Scientist: The site on this polymerase beta nucleotidyltransferase domain-containing protein from Nitrospirota mixes exposed hydrophobic side chains with charged ones. How does a minibinder cover the greasy patches without stranding polar groups away from water?

The target sequence is: MDDHALIEYLNKSVPGLISLYRFGSQTKGTARLDRDVDLAVLARDPIPAIRRFELAQDIAIQLRRDVDLVDLRSASTVMRMQVLSTGTCLNAPDEQARREFEMYVYSDYGRLNEERRDILKRIAESGVVYGLRCHPQ

The starting binder, 81 residues long, is: GLSPEERRRFYRAELKDFKKQLRRLVEEMDGMSNESVAEELREIAAQAEPPALKEMVQEIIAAGPNIKPAARAILRELEAQ

Computed backbone of the complex, before any changes:
């Protein structure tokens, strides 16, 4: 299953899909080749846990790999930040809602941690705040 | 409905998700207040379907001033399985 097929499947299977991400640890030095594929979705409404499990099972069959599927609507702020800081947005059917959610997560994460200067710097450098490239300052 | 085997796989997936979220919290919690750690733990517990996972979170929160070493100890036990 390539990214286009995955995107098409989730668009059909998740009502109100806003954005889709692939994320996960960059490297563990001795990372196993059979590591789980970590996916995250943002939808208008939370995805029930049984439905999230069914979706992950369906994708895992097609990828022939274990799949973890995170629902960003119901995830904790720390998990949301993990997805955004290590992940890549594969598709965003509702780009405005995606940007608004990401802004909220970066702001809320900054509230939780004393190192919020680093977070705000990364937001400015990535252009996430404006949906554009980071403004040079 | 789910078969008994599918139900076991579902709960195993829930445990795996719980461990992943707890691990992320443990990695970040030194920069957080104990109150913020408890708040994140309540969010993690709200997602967990098995009552045993919710109870485990309550044990961590009940550690009060020791919430961070308690979270670390529970994660270590879960990952040893």
């Amino acid at each position: 299953m390539d990214d286009h097929a995955l995107i098409e499947y989730l668009n059909k299977s998740v009502p109100g899909l806003i954005s889709l991400y692939r994320f996960g640890s960059q490297t563990k030095g001795t990372a196993r080749l059979d590591r789980d594929v970590d996916l995250a979705v943002l939808a208008r409404d939370p995805i029930p846990a049984i439905r999230r499990f069914e979706l992950a099972q369906d994708i895992a069959i097609q990828l022939r790999r274990d799949v973890d599927l995170v629902d960003l609507r119901s995830a904790s702020t720390v998990m949301r930040m993990q997805v955004l800081s290590t992940g890549t947005c594969l598709n965003a059917p509702d780009e405005q809602a995606r940007r608004e959610f990401e802004m909220y997560v970066y702001s809320d994460y900054g509230r939780l941690n004393e190192e919020r200067r680093d977070i705000l710097k990364r937001i400015a450098e990535s252009g996430v705040v404006y949906g554009l490239r980071c403004h040079p300052q | 409905g789910l078969s008994p085997e599918e139900r076991r796989r579902f709960y195993r997936a829930e445990l795996k998700d719980f461990k992943k979220q707890l691990r992320r919290l443990v990695e970040e919690m030194d920069g957080m207040s104990n109150e913020s750690v408890a708040e994140e733990l309540r969010e993690i517990a709200a997602q967990a379907e098995p009552p045993a996972l919710k109870e485990m979170v309550q044990e961590i929160i009940a550690a009060g001033p020791n919430i961070k070493p308690a979270a670390r100890a529970i994660l270590r036990e879960l990952e040893a399985q």

Colleague: We can compare each mutant with the working design, the best one so far. The structures and all effects on binding come from computational prediction, not measurement.

Scientist: What does A48F do, in the binder's loop after helix 2?

Colleague: It is predicted to diminish binding greatly. A48 has no stable contact with the target, and the mutant cannot be placed reliably, so contacts don't explain the loss.

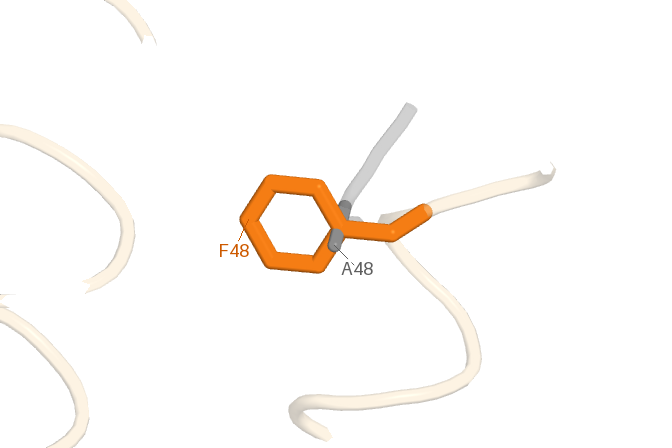
A48F overlaid on the earlier pose, with the old side chain gray and the new one orange; target residues, otherwise blue, are too distant to appear. Each close-up shows one of several predicted models, with close polar atoms joined by dashes; some don't hold up in repeat predictions, and the text doesn't count them.

Scientist: And R9N/R24S, both in helix 1?

Colleague: That mutant is a poorer predicted binder. R9 lies against the target's F53, and R24 against its Q82. Shorter polar side chains may lose that reach, although the mutant's pose is uncertain and the pair doesn't separate their effects.

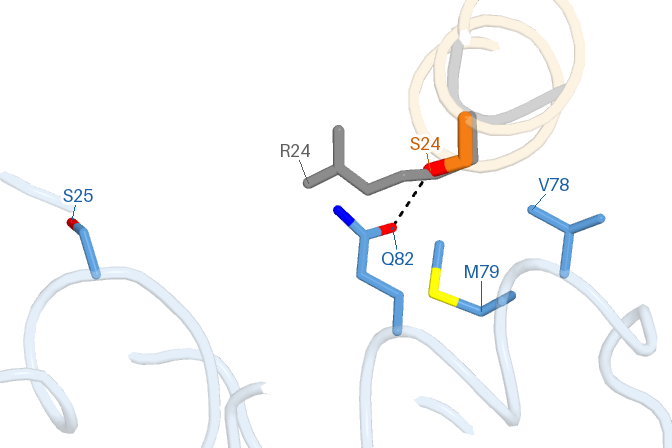
R24S with target residues S25, V78, M79 and Q82.

Scientist: What about F10A/R24K, on the same helix?

Colleague: Binding is much less likely, by the model. F10 nestles against the target's A49, I50 and F53, and alanine removes the ring covering that hydrophobic patch. Lysine keeps the charge at position 24, so I suspect F10A, but neither substitution is isolated and no dependable pose emerges.

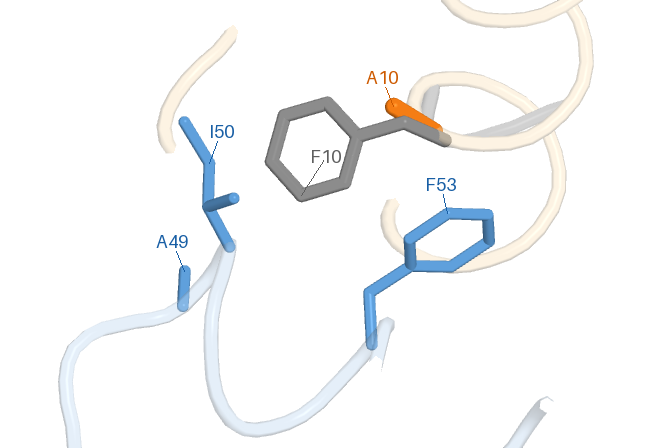
F10A overlaid on the earlier pose, beside target residues A49, I50 and F53.

Scientist: How does R24S fare alone?

Colleague: The modelled interaction gets much weaker, with no clear binding arrangement. Serine probably cannot replace arginine's long side chain against target Q82. The contacts don't tell us why the loss is milder with R9N alongside.

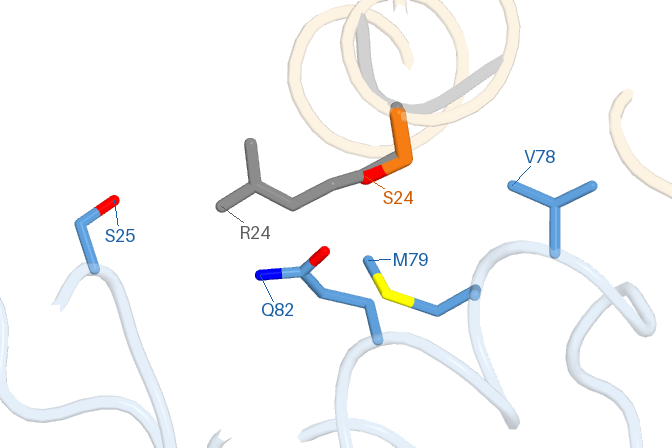
R24S overlaid on the earlier pose, near target residues V78, M79 and Q82.

Scientist: What happens with K16Y/E49H, in helix 1 and the loop after helix 2?

Colleague: The pair is predicted to be strongly deleterious. K16 forms salt bridges with the target's D36 and D68, while binder E49 rests on target A49. Tyrosine offers those aspartates no positive charge, a plausible cost, but histidine may contribute too, and the new contacts are unresolved.

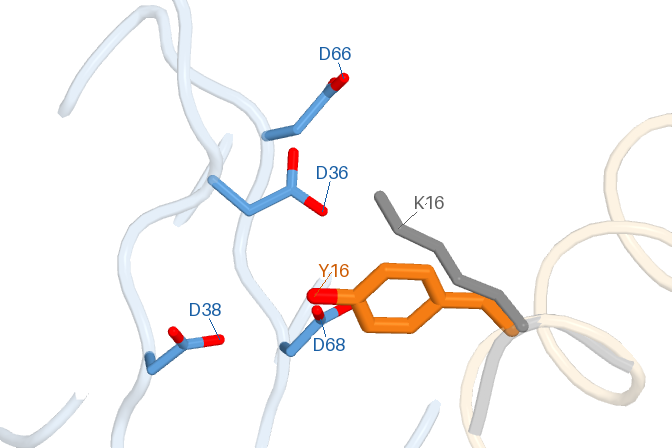
K16Y overlaid on the earlier pose, with target residues D36, D38, D66 and D68.

Scientist: Suppose helix 1 takes an aromatic ring through R9Y.

Colleague: That gives a far poorer predicted binder, without a trustworthy pose. Arginine against target F53 could benefit from the attraction between a cation and an aromatic face, which neutral tyrosine cannot reproduce.

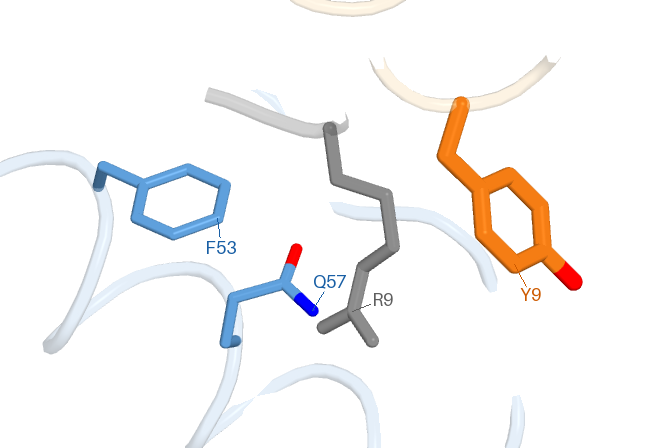
R9Y overlaid on the earlier pose, beside target residues F53 and Q57.

Scientist: And an aliphatic side chain there, R9I?

Colleague: It too is predicted to diminish binding sharply, and its placement is unclear. Since both hydrophobic replacements fare badly, I infer that arginine's length or charge matters beside target F53.

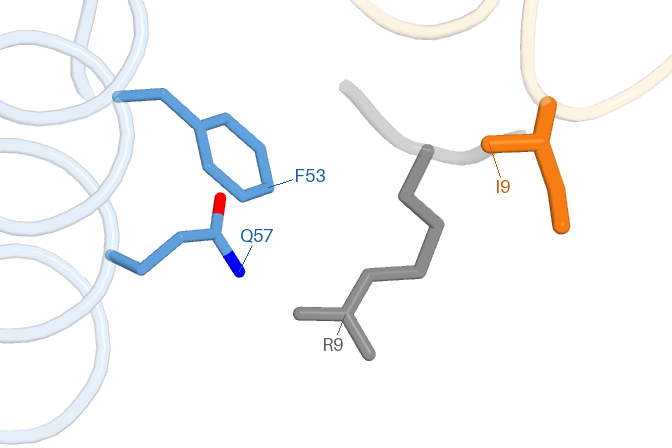
R9I overlaid on the earlier pose, beside target residues F53 and Q57.

Scientist: What does D17S do, midway along helix 1?

Colleague: It is predicted to boost binding greatly, and it enters the working design. D17 only grazes target R52, and serine has no consistent partner. Elsewhere, binder E28 gains packing against target Y109, while K16 loses its bridge to target D68. Those changes hardly explain the gain. Perhaps removing a negative charge eases repulsion from the target aspartates that meet neighbouring K16 and K20.

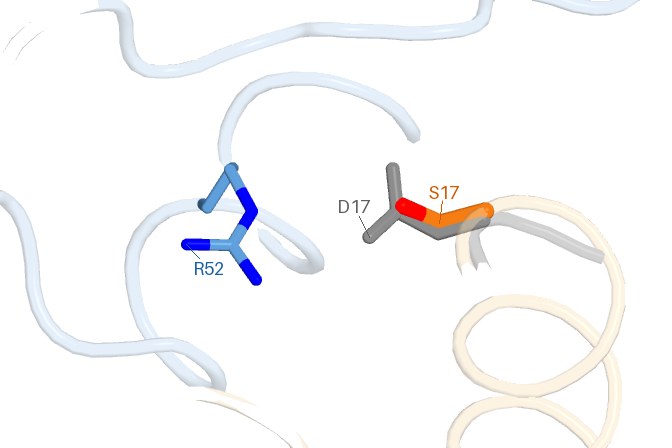
D17S with target residue R52.

Scientist: With that serine in place, what about nearby A13I/K16L?

Colleague: This mutant is much less likely to bind, by the model. A13 sits against target F53, where branched isoleucine may not fit, and leucine cannot keep K16's salt bridge to target D36. Either could be responsible, and there is no reliable pose to consult.

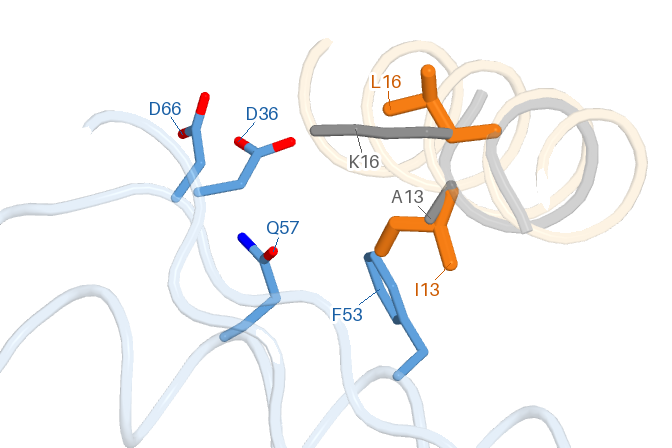
A13I/K16L overlaid on the earlier pose, with target residues D36, F53, Q57 and D66.

Scientist: On helix 2, how does E39D/E43F do?

Colleague: The modelled interaction becomes far weaker. E39 brushes the target's R111 and L112, whereas the shorter aspartate holds no contact. F43 still lies on target S76 but loses glutamate's hydrogen bond to the T77 backbone. The binder shifts, gaining hydrogen bonds from S33 and S36 to target E115 and from E40 to target T77. New hydrogen bonds evidently don't guarantee a better prediction.

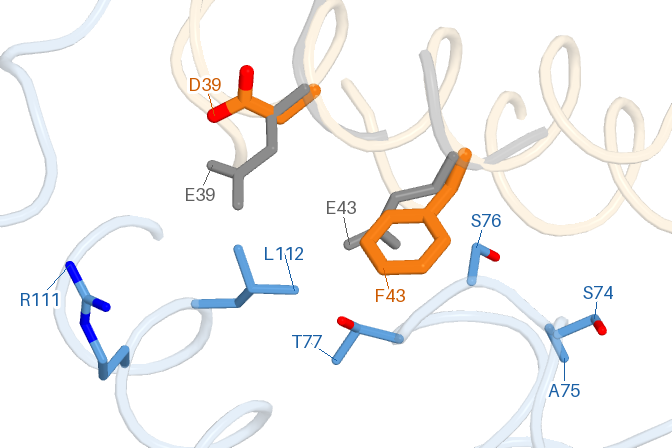
E39D/E43F with target residues S76, T77, R111 and L112.

Scientist: What about reversing a helix 1 charge with E28R?

Colleague: It is predicted to be highly deleterious. E28 fits against the target's V78 and Y109 and hydrogen bonds to that tyrosine. Arginine keeps V78 but bonds to target Q82 instead, and binder E40 loses its packing on target T77. Glutamate seems the better match, perhaps because it can accept a bond from the tyrosine hydroxyl.

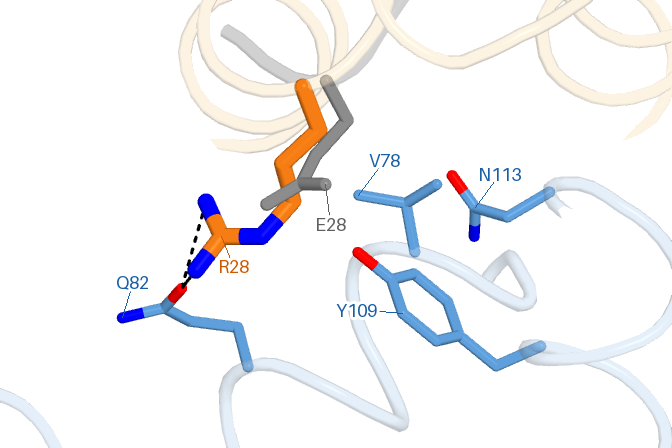
E28R with target residues V78, Q82, Y109 and N113.

Scientist: And E39D/E40M, in helix 2?

Colleague: It is a much poorer predicted binder. E40 hydrogen bonds to target S76 and the backbone of T77 and V78. Methionine covers those residues and target L112 but makes none of the bonds, possibly leaving backbone groups buried without partners. Binder R24 gains contact with target V78. D39 again loses its light contacts, and since it appears in both unfavorable helix 2 pairs, it may share the blame.

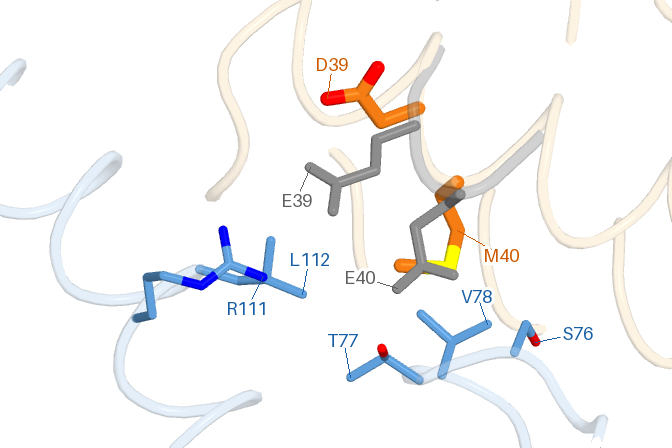
E39D/E40M with target residues S76, T77, V78, R111 and L112.

Scientist: What comes of R24L/E43A, one substitution in each of those helices?

Colleague: The modelled interaction gets much stronger, and both are carried forward. L24 keeps arginine's contact with target Q82 and adds M79, a natural hydrophobic partner. A43 still touches target S76, though its bond to the T77 backbone goes, as does binder E40's bond to S76. Leucine's packing is an attractive explanation, but neither substitution can take sole credit.

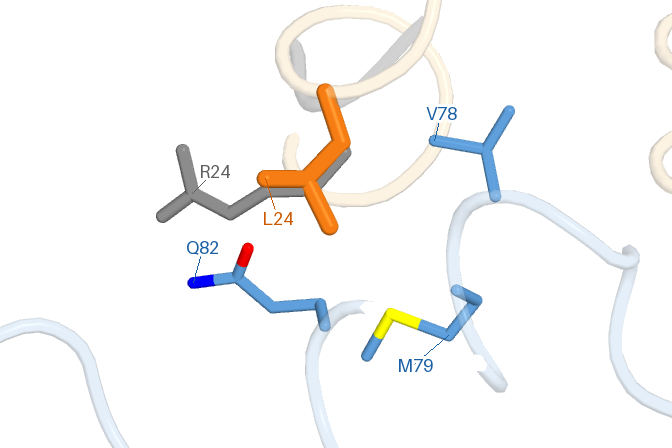
R24L with target residues V78, M79 and Q82.

Scientist: How about S36F, early in the binder's helix 2?

Colleague: Binding becomes less likely, by the model. Serine already touches target L112, and phenylalanine adds R111. The wider contact doesn't explain the decline, though a large ring may be awkward beside charged groups.

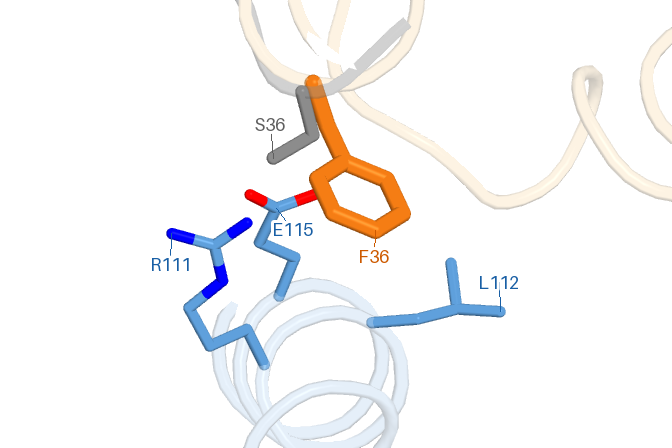
S36F with target residues R111, L112 and E115.

Scientist: What if K20M/E40Q removes a charge from each helix?

Colleague: That is predicted to be roughly neutral, so the working design stays. M20 trades lysine's salt bridges with target D38 and D68 for packing on M79, while binder K16 picks up D68. Q40 retains the hydrogen bonds to the target's T77 and V78 backbone. Hydrogen bonding may therefore matter more than charge at position 40, although the substitutions could offset each other.

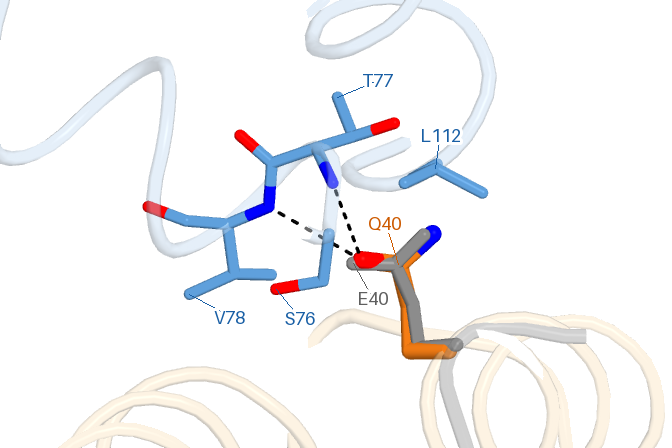
E40Q with target residues S76, T77, V78 and L112.

Scientist: And K20M/L25F, both in helix 1?

Colleague: This combination is predicted to diminish binding substantially. M20 again exchanges its salt bridges for target M79, this time without K16 taking over target D68. Position 25 only skims target V78 with either side chain. Uncompensated aspartates or a ring disturbing the binder's own packing could account for the loss.

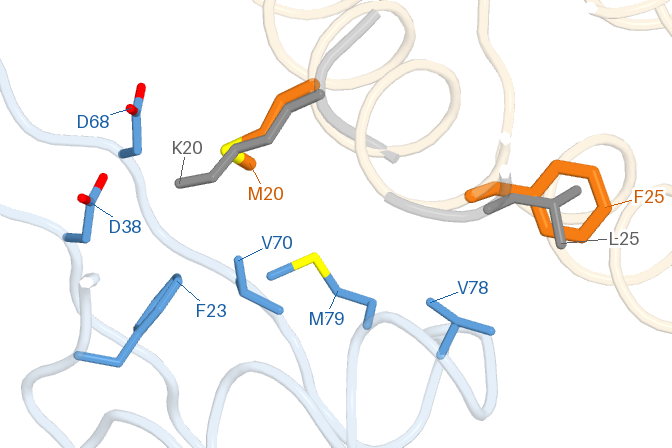
K20M/L25F with target residues D38, D68, V78 and M79.

Scientist: What does K16R/M32D do, in helix 1 and the following loop?

Colleague: The modelled interaction weakens greatly. R16 keeps the bridge to target D36 and adds D68, and binder Q21 gains hydrogen bonding to target S76. However, D32 swaps methionine's packing on target L112 for a hydrogen bond to N113, and binder E40 also leaves L112. Uncovering that leucine may outweigh the polar gains, but arginine's own effect is unknown.

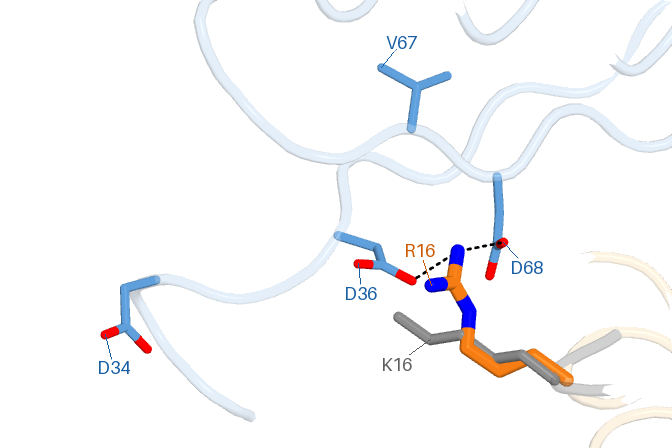
K16R with target residues D34, D36, V67 and D68.

Scientist: How does the loop substitution A48F fare in the present working design?

Colleague: Here it is predicted to be beneficial, and it is kept. Where alanine has no lasting contact, the ring lightly touches target R52. The backbone of binder Q47 gains a hydrogen bond to R52, and E40 recovers its bond to target S76, suggesting an indirect effect. The same substitution is strongly unfavorable in the starting binder, so its value depends on the surrounding sequence.

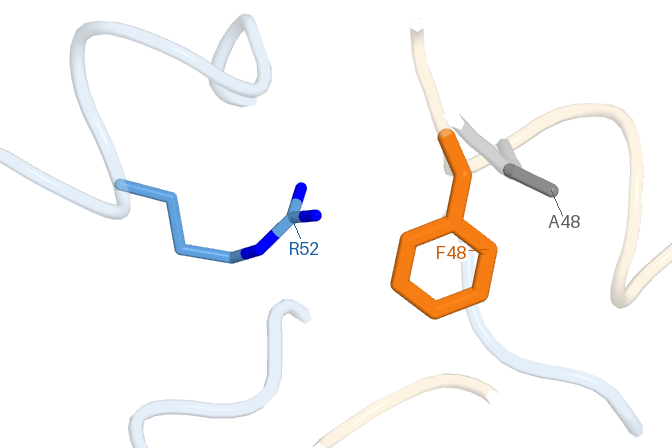
A48F with target residue R52.

Scientist: Which design ranks highest overall?

Colleague: The one carrying D17S/R24L/E43A/A48F, a far better predicted binder than the start, with a confidently modelled interface.

Its sequence is: GLSPEERRRFYRAELKSFKKQLRLLVEEMDGMSNESVAEELRAIAAQFEPPALKEMVQEIIAAGPNIKPAARAILRELEAQ

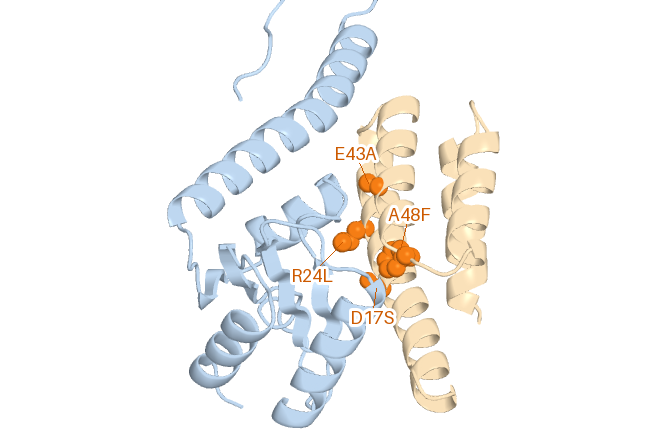
The final complex, with the target pale blue, the binder pale orange and the side chains of D17S/R24L/E43A/A48F as orange spheres.

Scientist: So what does this target want from a binder?

Colleague: Along helix 1, the predictions favor R9, aromatic F10 and small A13 around the target's F53. The best design pairs E14 with target R52 and offers positive charges at 16 and 20 to the target's aspartates, with serine preferred over aspartate at 17. Leucine at 24 covers target V78, M79 and Q82, and glutamate at 28 bonds to target Y109.

Beyond that helix, they favor hydrophobic M32 against target L112, a hydrogen bond acceptor at 40 for the target's T77 and V78 backbone, and small residues at 36 and 43. Phenylalanine at 48 helps only in the improved background.

They argue against hydrophobic replacements at 9, serine at 24, charge reversal at 28 and a bulky ring at 36. More tentatively, because the evidence comes from paired substitutions, they also disfavor removing the ring at 10, the charge at 16, the hydrophobic contact at 32 or the hydrogen bonding at 40.